# Tuning a minibinder against a bacterial thioesterase domain

The target is a bacterial thioesterase domain-containing protein.

Target sequence: MDLRVYYEYTDFGGVVYHSNYLNFCERARSELFFQKGLSPHNNDEFFVVRSATIDWIKPAVFGDLLEVKTKLIEKKSASIVMYQEILRNDEVIFKATFKLAFLKNFKPAKIPLEIFEILE

Starting minibinder, 68 residues: MHLLFERPEARLEAFQKGPGFYVVKFELIRQHGDGKTMEMELWIFPTEAEAEAKYAEALPELLAKLAN

A model of the two together, with the target as the first chain:
Amino acid sequence: MDLRVYYEYTDFGGVVYHSNYLNFCERARSELFFQKGLSPHNNDEFFVVRSATIDWIKPAVFGDLLEVKTKLIEKKSASIVMYQEILRNDEVIFKATFKLAFLKNFKPAKIPLEIFEILE
Amino acid sequence: MHLLFERPEARLEAFQKGPGFYVVKFELIRQHGDGKTMEMELWIFPTEAEAEAKYAEALPELLAKLAN
Repeated sequence: MDLRVYYEYTDFGGVVYHSNYLNFCERARSELFFQKGLSPHNNDEFFVVRSATIDWIKPAVFGDLLEVKTKLIEKKSASIVMYQEILRNDEVIFKATFKLAFLKNFKPAKIPLEIFEILE
Repeated sequence: MHLLFERPEARLEAFQKGPGFYVVKFELIRQHGDGKTMEMELWIFPTEAEAEAKYAEALPELLAKLAN
């Protein structure tokens, strides 16, 4: 997933707020579903980030063209682990590992097999 | 219900997100020269009492991590 850095993501000096990298990652995960005409959230079924390890390596700035790469690295019955990188000019500037829990009616639930086909 | 412990590098928060949907969220940030890392964990409970108990359990664990 590619995106341009606009001022709405940045502080006064044009530097991307640390929280927005997480938003870029979430958009990239959701886009895996949207590109197939599906949604990551149905009524009572959705993923929540249960834990994360995050590394802000270098700052992104206004006007940067960024690429978000997303990889499913672990799957369990009710959770997944996704590894994401953000690149600028083929250089990794941010990386994160997210553990996501699948919820149905706000309780942990088994991930349907078709969802794994979307994420792989 | 809203419980909050906050420092520049750490946050522990307990709050109600909806009916029967109480959240406890832990965040810890570490500075490394030119960069920064974060770990985050989130717990979900059906009752306020369970969330308050988790907050009380997690706070000393966070304080211990800040000391190291």

Every structure and binding outcome here comes from prediction, and none has been measured.

## Along the paired strands

The first mutant puts E39K into the starting design, which is our template until a better design replaces it. Binder E39 sits on the fourth strand and only grazes target A52. If we introduce E39K, what we see is steady predicted binding. The lysine brushes target A52 and T53, and with so little contact, reversing the charge seems to matter little. The template stays.

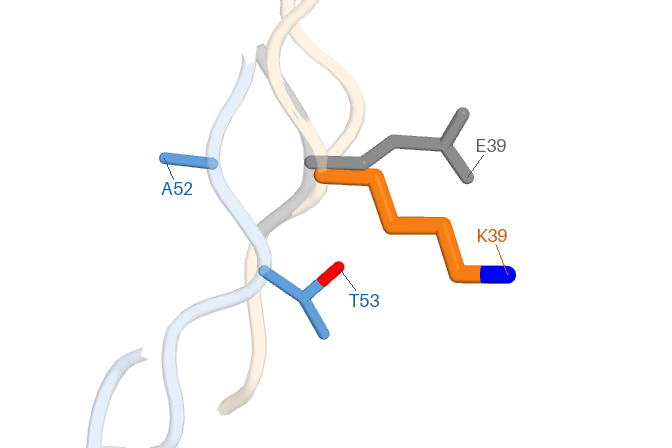
Binder substitution E39K, with the old side chain in gray, the new one in orange, and target A52 and T53 in blue. The close-ups each come from a single predicted structure, whose polar contacts are dashed; only those that persist from model to model count as bonds in the text.

Next come F21D and M38W together. Binder F21, on the third strand, rests against target F106. Binder M38, on the fourth, shares a backbone hydrogen bond with target I54 and nestles against I54 and W56. Relative to the template, predicted binding deteriorates sharply, and the binder can no longer be placed reliably. Aspartate may spoil an aromatic contact, or tryptophan may be too bulky for the methionine's space, but this pair cannot separate the two.

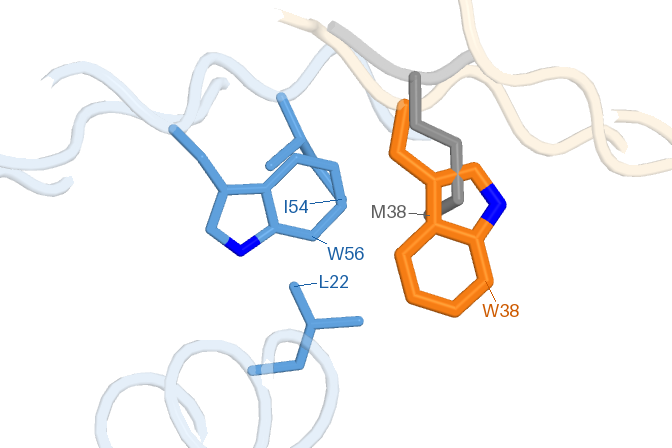
M38W laid onto the template's pose, with target L22, I54 and W56.

K36R alters a residue near the start of the fourth strand. Binder K36 hydrogen-bonds to target H18, lies against H18 and W56, and pairs its backbone with that of W56. Swapped into the template, K36R does not appreciably alter predicted binding. Arginine reproduces all of these contacts, as suits another long, flexible side chain with a polar tip. The template keeps its lysine.

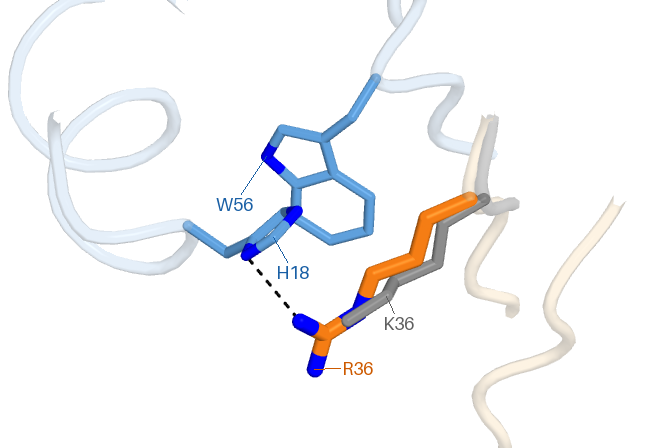
K36R beside target H18 and W56.

M38F changes only the methionine that lies against target I54 and W56. If we introduce it, the prediction is looser binding, with no dependable placement of the binder. Phenylalanine is also hydrophobic, so greasiness alone appears insufficient. A methionine can bend to follow a surface that a rigid ring probably fits poorly.

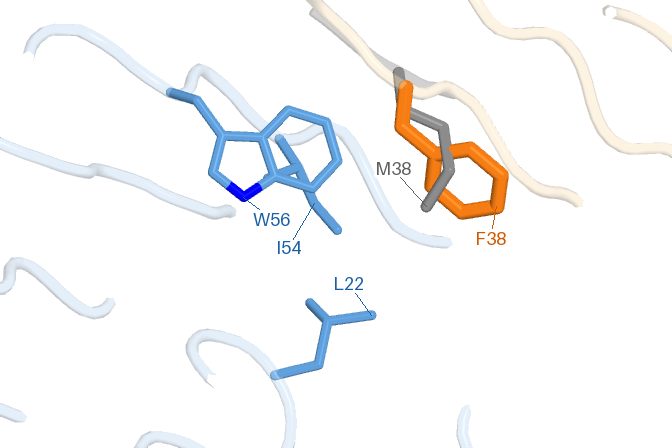
M38F among target L22, I54 and W56.

K36Y and M38S together replace the binder's lysine at target H18 and its methionine at target I54, both of which also touch target W56. Against the template, modelled binding falls steeply, and no trustworthy complex emerges. Serine is probably too small and polar to cover the surface that methionine covers, though the tyrosine may share the blame.

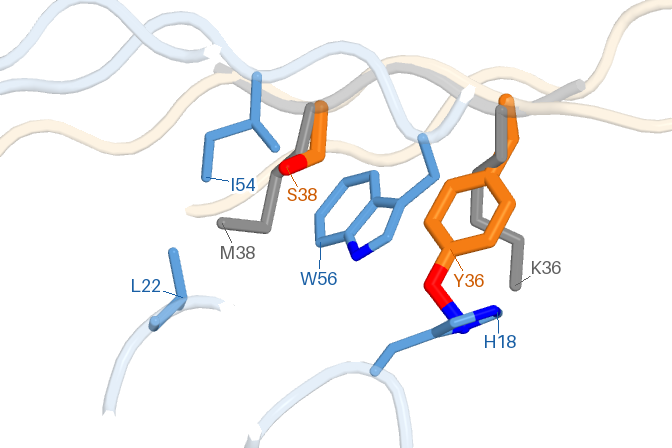
K36Y and M38S with target H18, L22, I54 and W56.

E41A trims a glutamate farther along the binder's strand, where it leans on target S51. Placed in the template, this substitution impairs predicted binding. Alanine only skims target R50 and S51, so lost reach is a plausible cause. Alanine also tends to favor helices over strands, which could add to the cost.

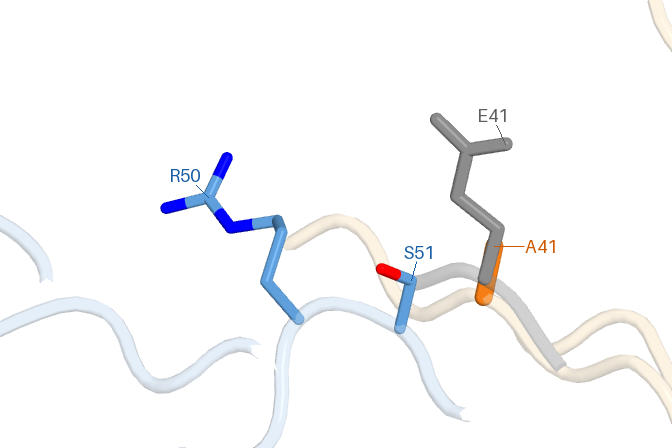
E41A next to target R50 and S51.

K36E reverses the charge of the binder residue that meets target H18 and W56. If we make this swap, computed binding holds about level. Glutamate still hydrogen-bonds to H18 and lies against it, and the backbone pairing with W56 survives, although the packing against W56 does not. Histidine can donate or accept a hydrogen bond, which may be why either charge is tolerated. The template is unchanged.

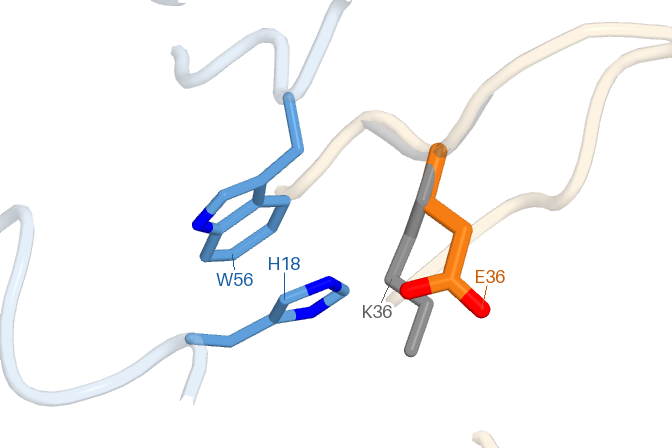
K36E beside target H18 and W56.

M38R puts arginine in place of the methionine at target I54 and W56. Compared with the template, predicted binding deteriorates greatly, and the binder's position becomes uncertain. Arginine is flexible too, but it is larger and ends in a charged group, which is likely costly to pull out of water and press against nonpolar side chains.

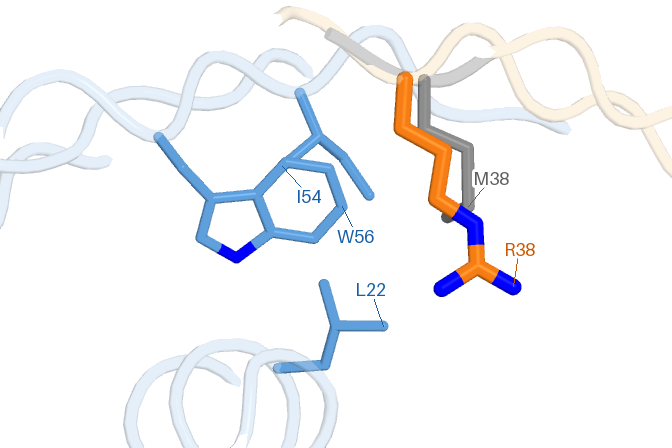
M38R among target L22, I54 and W56.

E39Y and I44V change two lightly engaged residues on the fourth strand. Binder E39 grazes target A52, and binder I44 just reaches target V48 and L103. Swapped into the template, the pair leaves expected binding about where it was. The tyrosine settles against target S51 and the valine against target F106, while binder L42 loses its packing with target R50. The gains and the loss may cancel, and neither substitution is kept.

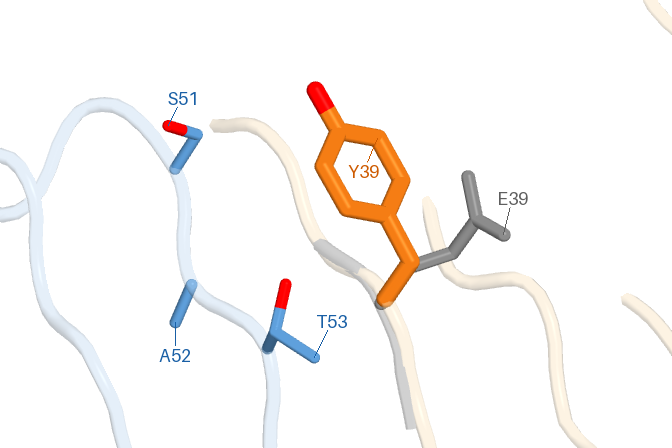
E39Y with target S51, A52 and T53.

L42Q replaces a leucine that rests against target R50 and pairs with its backbone. If we introduce L42Q, what we see is tighter predicted binding. The glutamine lies against target V49 and hydrogen-bonds to its backbone. The binder's main chain keeps its pairing with target R50 and adds a further hydrogen bond to that residue, although binder M40 loses its packing with target A52.

The likely lesson is that an exposed strand offers polar backbone groups, which an amide can satisfy and a leucine side chain cannot. The L42Q mutant becomes the template.

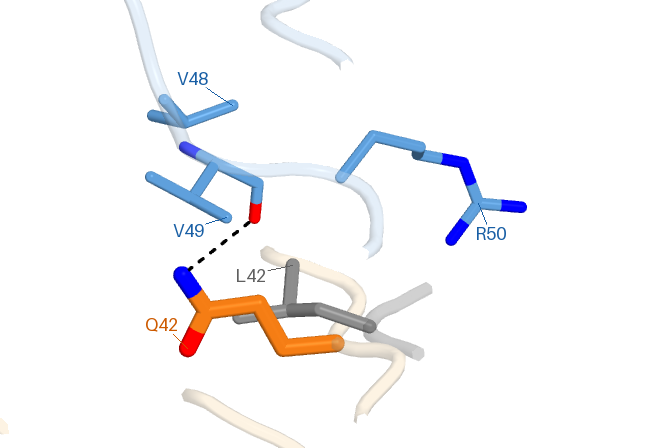
L42Q alongside target V48, V49 and R50.

On this new template, K36L replaces the lysine that hydrogen-bonds to target H18 and lies against H18 and W56. Relative to the template, modelled binding weakens. Leucine keeps the packing and the backbone pairing but cannot hydrogen-bond to H18. That loss need not be the cause, because leucine is also shorter and branches closer to the backbone than lysine, arginine or glutamate. Its shape may simply suit the site less well.

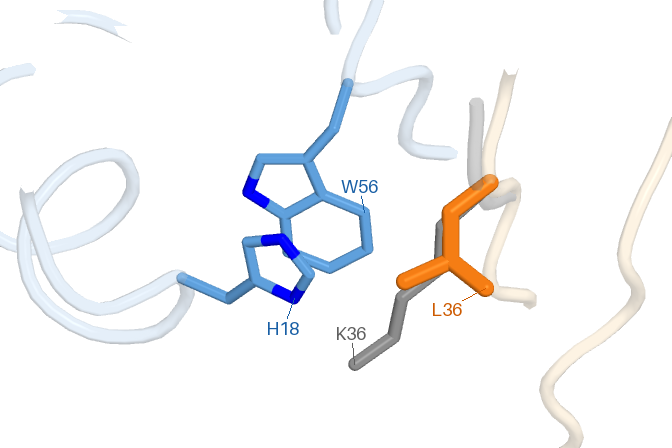
K36L beside target H18 and W56.

M38Y and M40R change neighbors on the same face of the binder's strand. M38 contacts target I54 and W56, while M40 lies against target V49 and S51 and pairs with the backbone of A52. Put into the template, they severely impair predicted binding, leaving no reliable arrangement to inspect. The tyrosine recalls the other rings tried at position 38, and the arginine brings charge to a largely nonpolar spot. Either or both could be responsible.

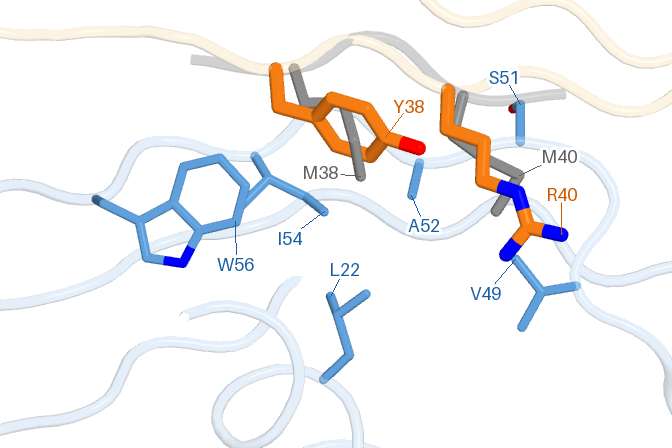
M38Y and M40R with target L22, V49, S51, A52, I54 and W56.

## Around target V48 and back toward H18

The next mutant combines E39R with I44P. In the current template, binder E39 brushes target A52 and T53, and binder I44 sits against target V48. If we introduce both, the prediction is tighter binding. The arginine makes the same faint contacts as the glutamate, while the proline touches both V48 and F106 of the target. Binder E41 stops leaning on target S51, so that contact is apparently dispensable here.

Proline often disrupts strands, but near a strand's end its compact ring can fit well against an aromatic side chain. The contacts hint at that explanation, though neither substitution is tested alone. Both go into the template.

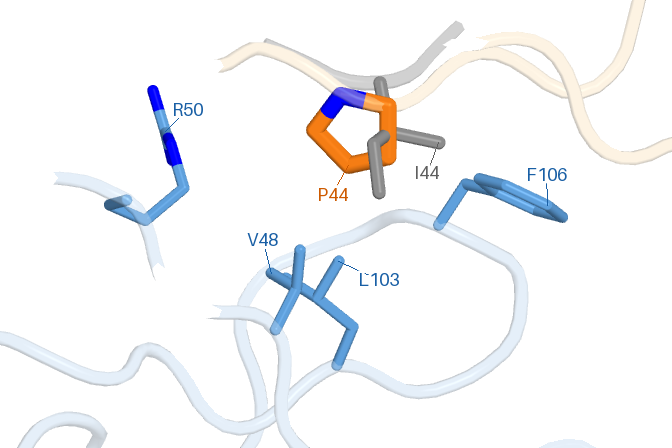
I44P with target V48, R50, L103 and F106.

Q42L restores the original leucine where the binder's glutamine touches target V49 and hydrogen-bonds to its backbone. Relative to the template, computed binding deteriorates sharply. The main-chain hydrogen bonds to target R50 remain, but the V49 contacts vanish, and binder P44 loses its packing with target V48 and F106. The glutamine seems to hold this end of the strand in place, which could explain why removing it now costs more than adding it first gained.

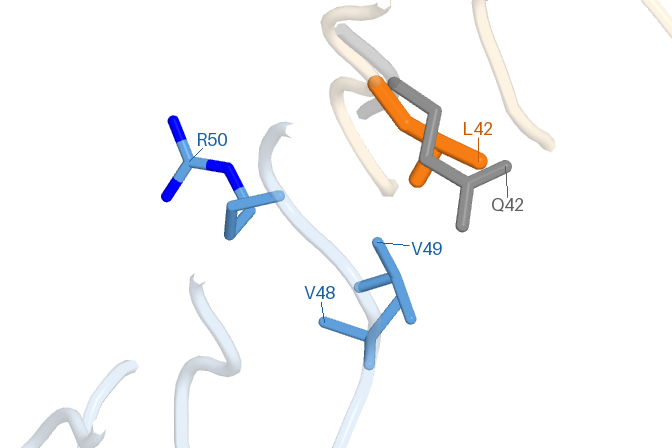
Q42L alongside target V48, V49 and R50.

M38E and Q42Y replace the methionine at target I54 and W56 and the glutamine at target V49. Swapped into the template, they greatly impair predicted binding. Backbone pairing persists at both positions, and the glutamate still touches target W56, but packing with target I54 is gone, as are the contacts that position 42 made with target V49. The blame cannot be divided, but the result suggests that strand pairing needs suitable side chains to support it.

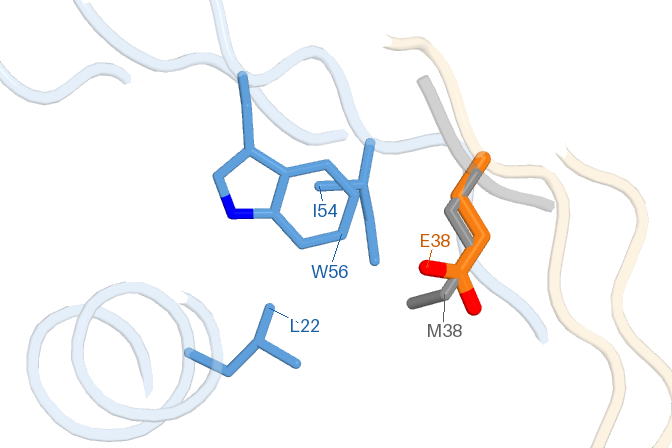
M38E among target L22, I54 and W56.

K36M returns to the lysine that hydrogen-bonds to target H18 and rests against H18 and W56. If we introduce it, expected binding stays about the same. Like leucine, methionine keeps the packing and backbone pairing without a hydrogen bond to H18, so that bond looks optional. A side chain with reach and flexibility better explains the tolerated substitutions here, with the caveat that they were tried on different templates. Lysine stays.

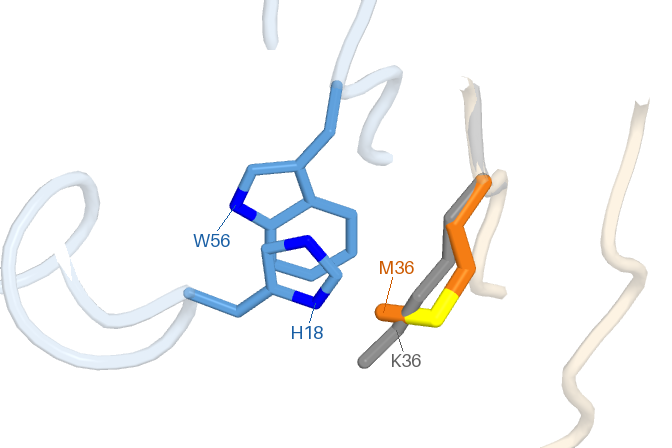
K36M beside target H18 and W56.

## The target loops at N43 and F106

P19R changes a binder loop residue that has no consistent contact with the target. Relative to the template, predicted binding improves. The arginine only brushes target N43 and F106, which hardly explains the gain, and the larger changes lie elsewhere. Binder Y22 now meets target V48, and binder F26 meets target L22 and I54. Meanwhile, binder F21 gives up its packing with target F46 and F106, as does binder M38 with target I54.

Removing the proline may free the loop and let the third strand settle differently against the target's hydrophobic surface. P19R joins the template.

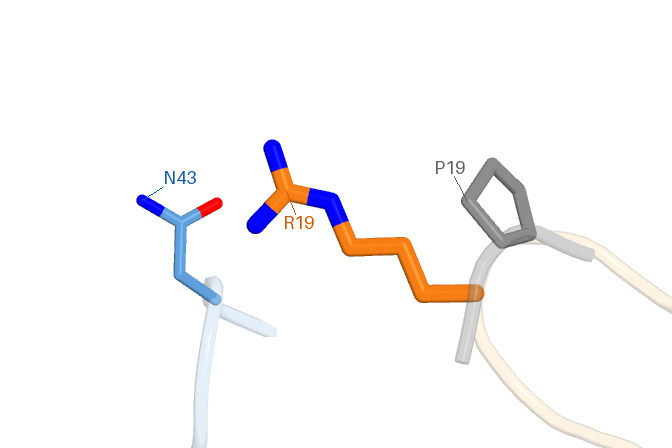
P19R near target N43.

F45E replaces a phenylalanine at the end of the binder's fourth strand that lightly touches target F106. Swapped into the template, it impairs modelled binding. The glutamate finds no lasting contact, and packing is lost between binder M40 and target I54, binder P44 and target V48, and binder P46 and target F106. The phenylalanine may help position its neighbors despite touching little itself, and it is retained.

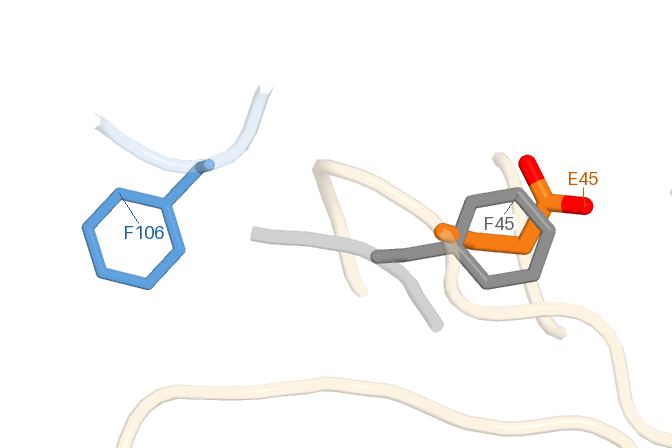
F45E near target F106.

## The interface as a whole

The best design overall is the P19R mutant, which also carries L42Q, E39R and I44P. Its predicted binding is far better than that of the starting design, and its interface is modelled with confidence.

Final sequence: MHLLFERPEARLEAFQKGRGFYVVKFELIRQHGDGKTMRMEQWPFPTEAEAEAKYAEALPELLAKLAN

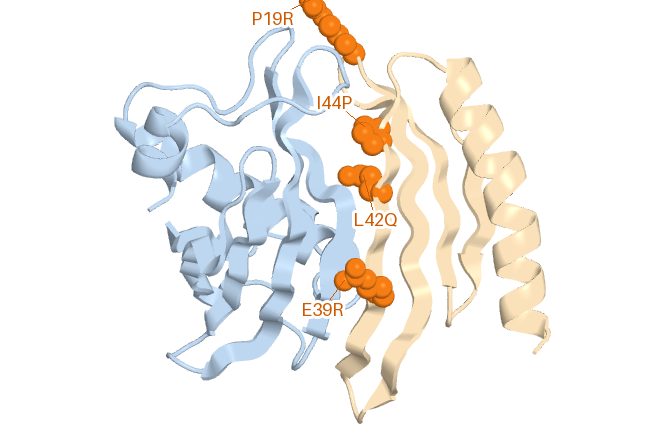
The final complex, with the target in pale blue, the binder in pale orange, and side chains that differ from the start as orange spheres.

The predictions favor a binder that lays a strand alongside the target's own, with the backbones of binder positions 36, 38, 40 and 42 pairing with target W56, I54, A52 and R50, respectively. At position 38 they favor methionine, which is flexible and nonpolar. Phenylalanine and arginine each weaken predicted binding on their own, and every double mutant that changes this residue fares far worse. Binder M40 covers target V49, A52 and I54, so a hydrophobic side chain looks suitable there too, although it is never varied alone. At position 42 they favor glutamine, whose amide reaches the backbone of target V49, over leucine.

Other positions allow more freedom. Binder position 36 accepts lysine, arginine, glutamate or methionine, suggesting that reach and flexibility count for more than charge. Position 39 also seems tolerant, and in the final complex its arginine hydrogen-bonds to target S51 and T53, while nearby binder T37 hydrogen-bonds to target D55.

Around this strand, the predictions favor covering the target's hydrophobic patches. Binder P44, introduced together with R39, sits against target V48, R50, L103 and F106, and binder P46 also meets F106. With arginine at binder position 19, the binder's aromatic Y22 reaches target V48 and its F26 reaches target L22 and I54. The choices the predictions argue against are rings or charges at binder position 38, leucine at 36 or 42, alanine at 41, and glutamate in place of the phenylalanine at 45.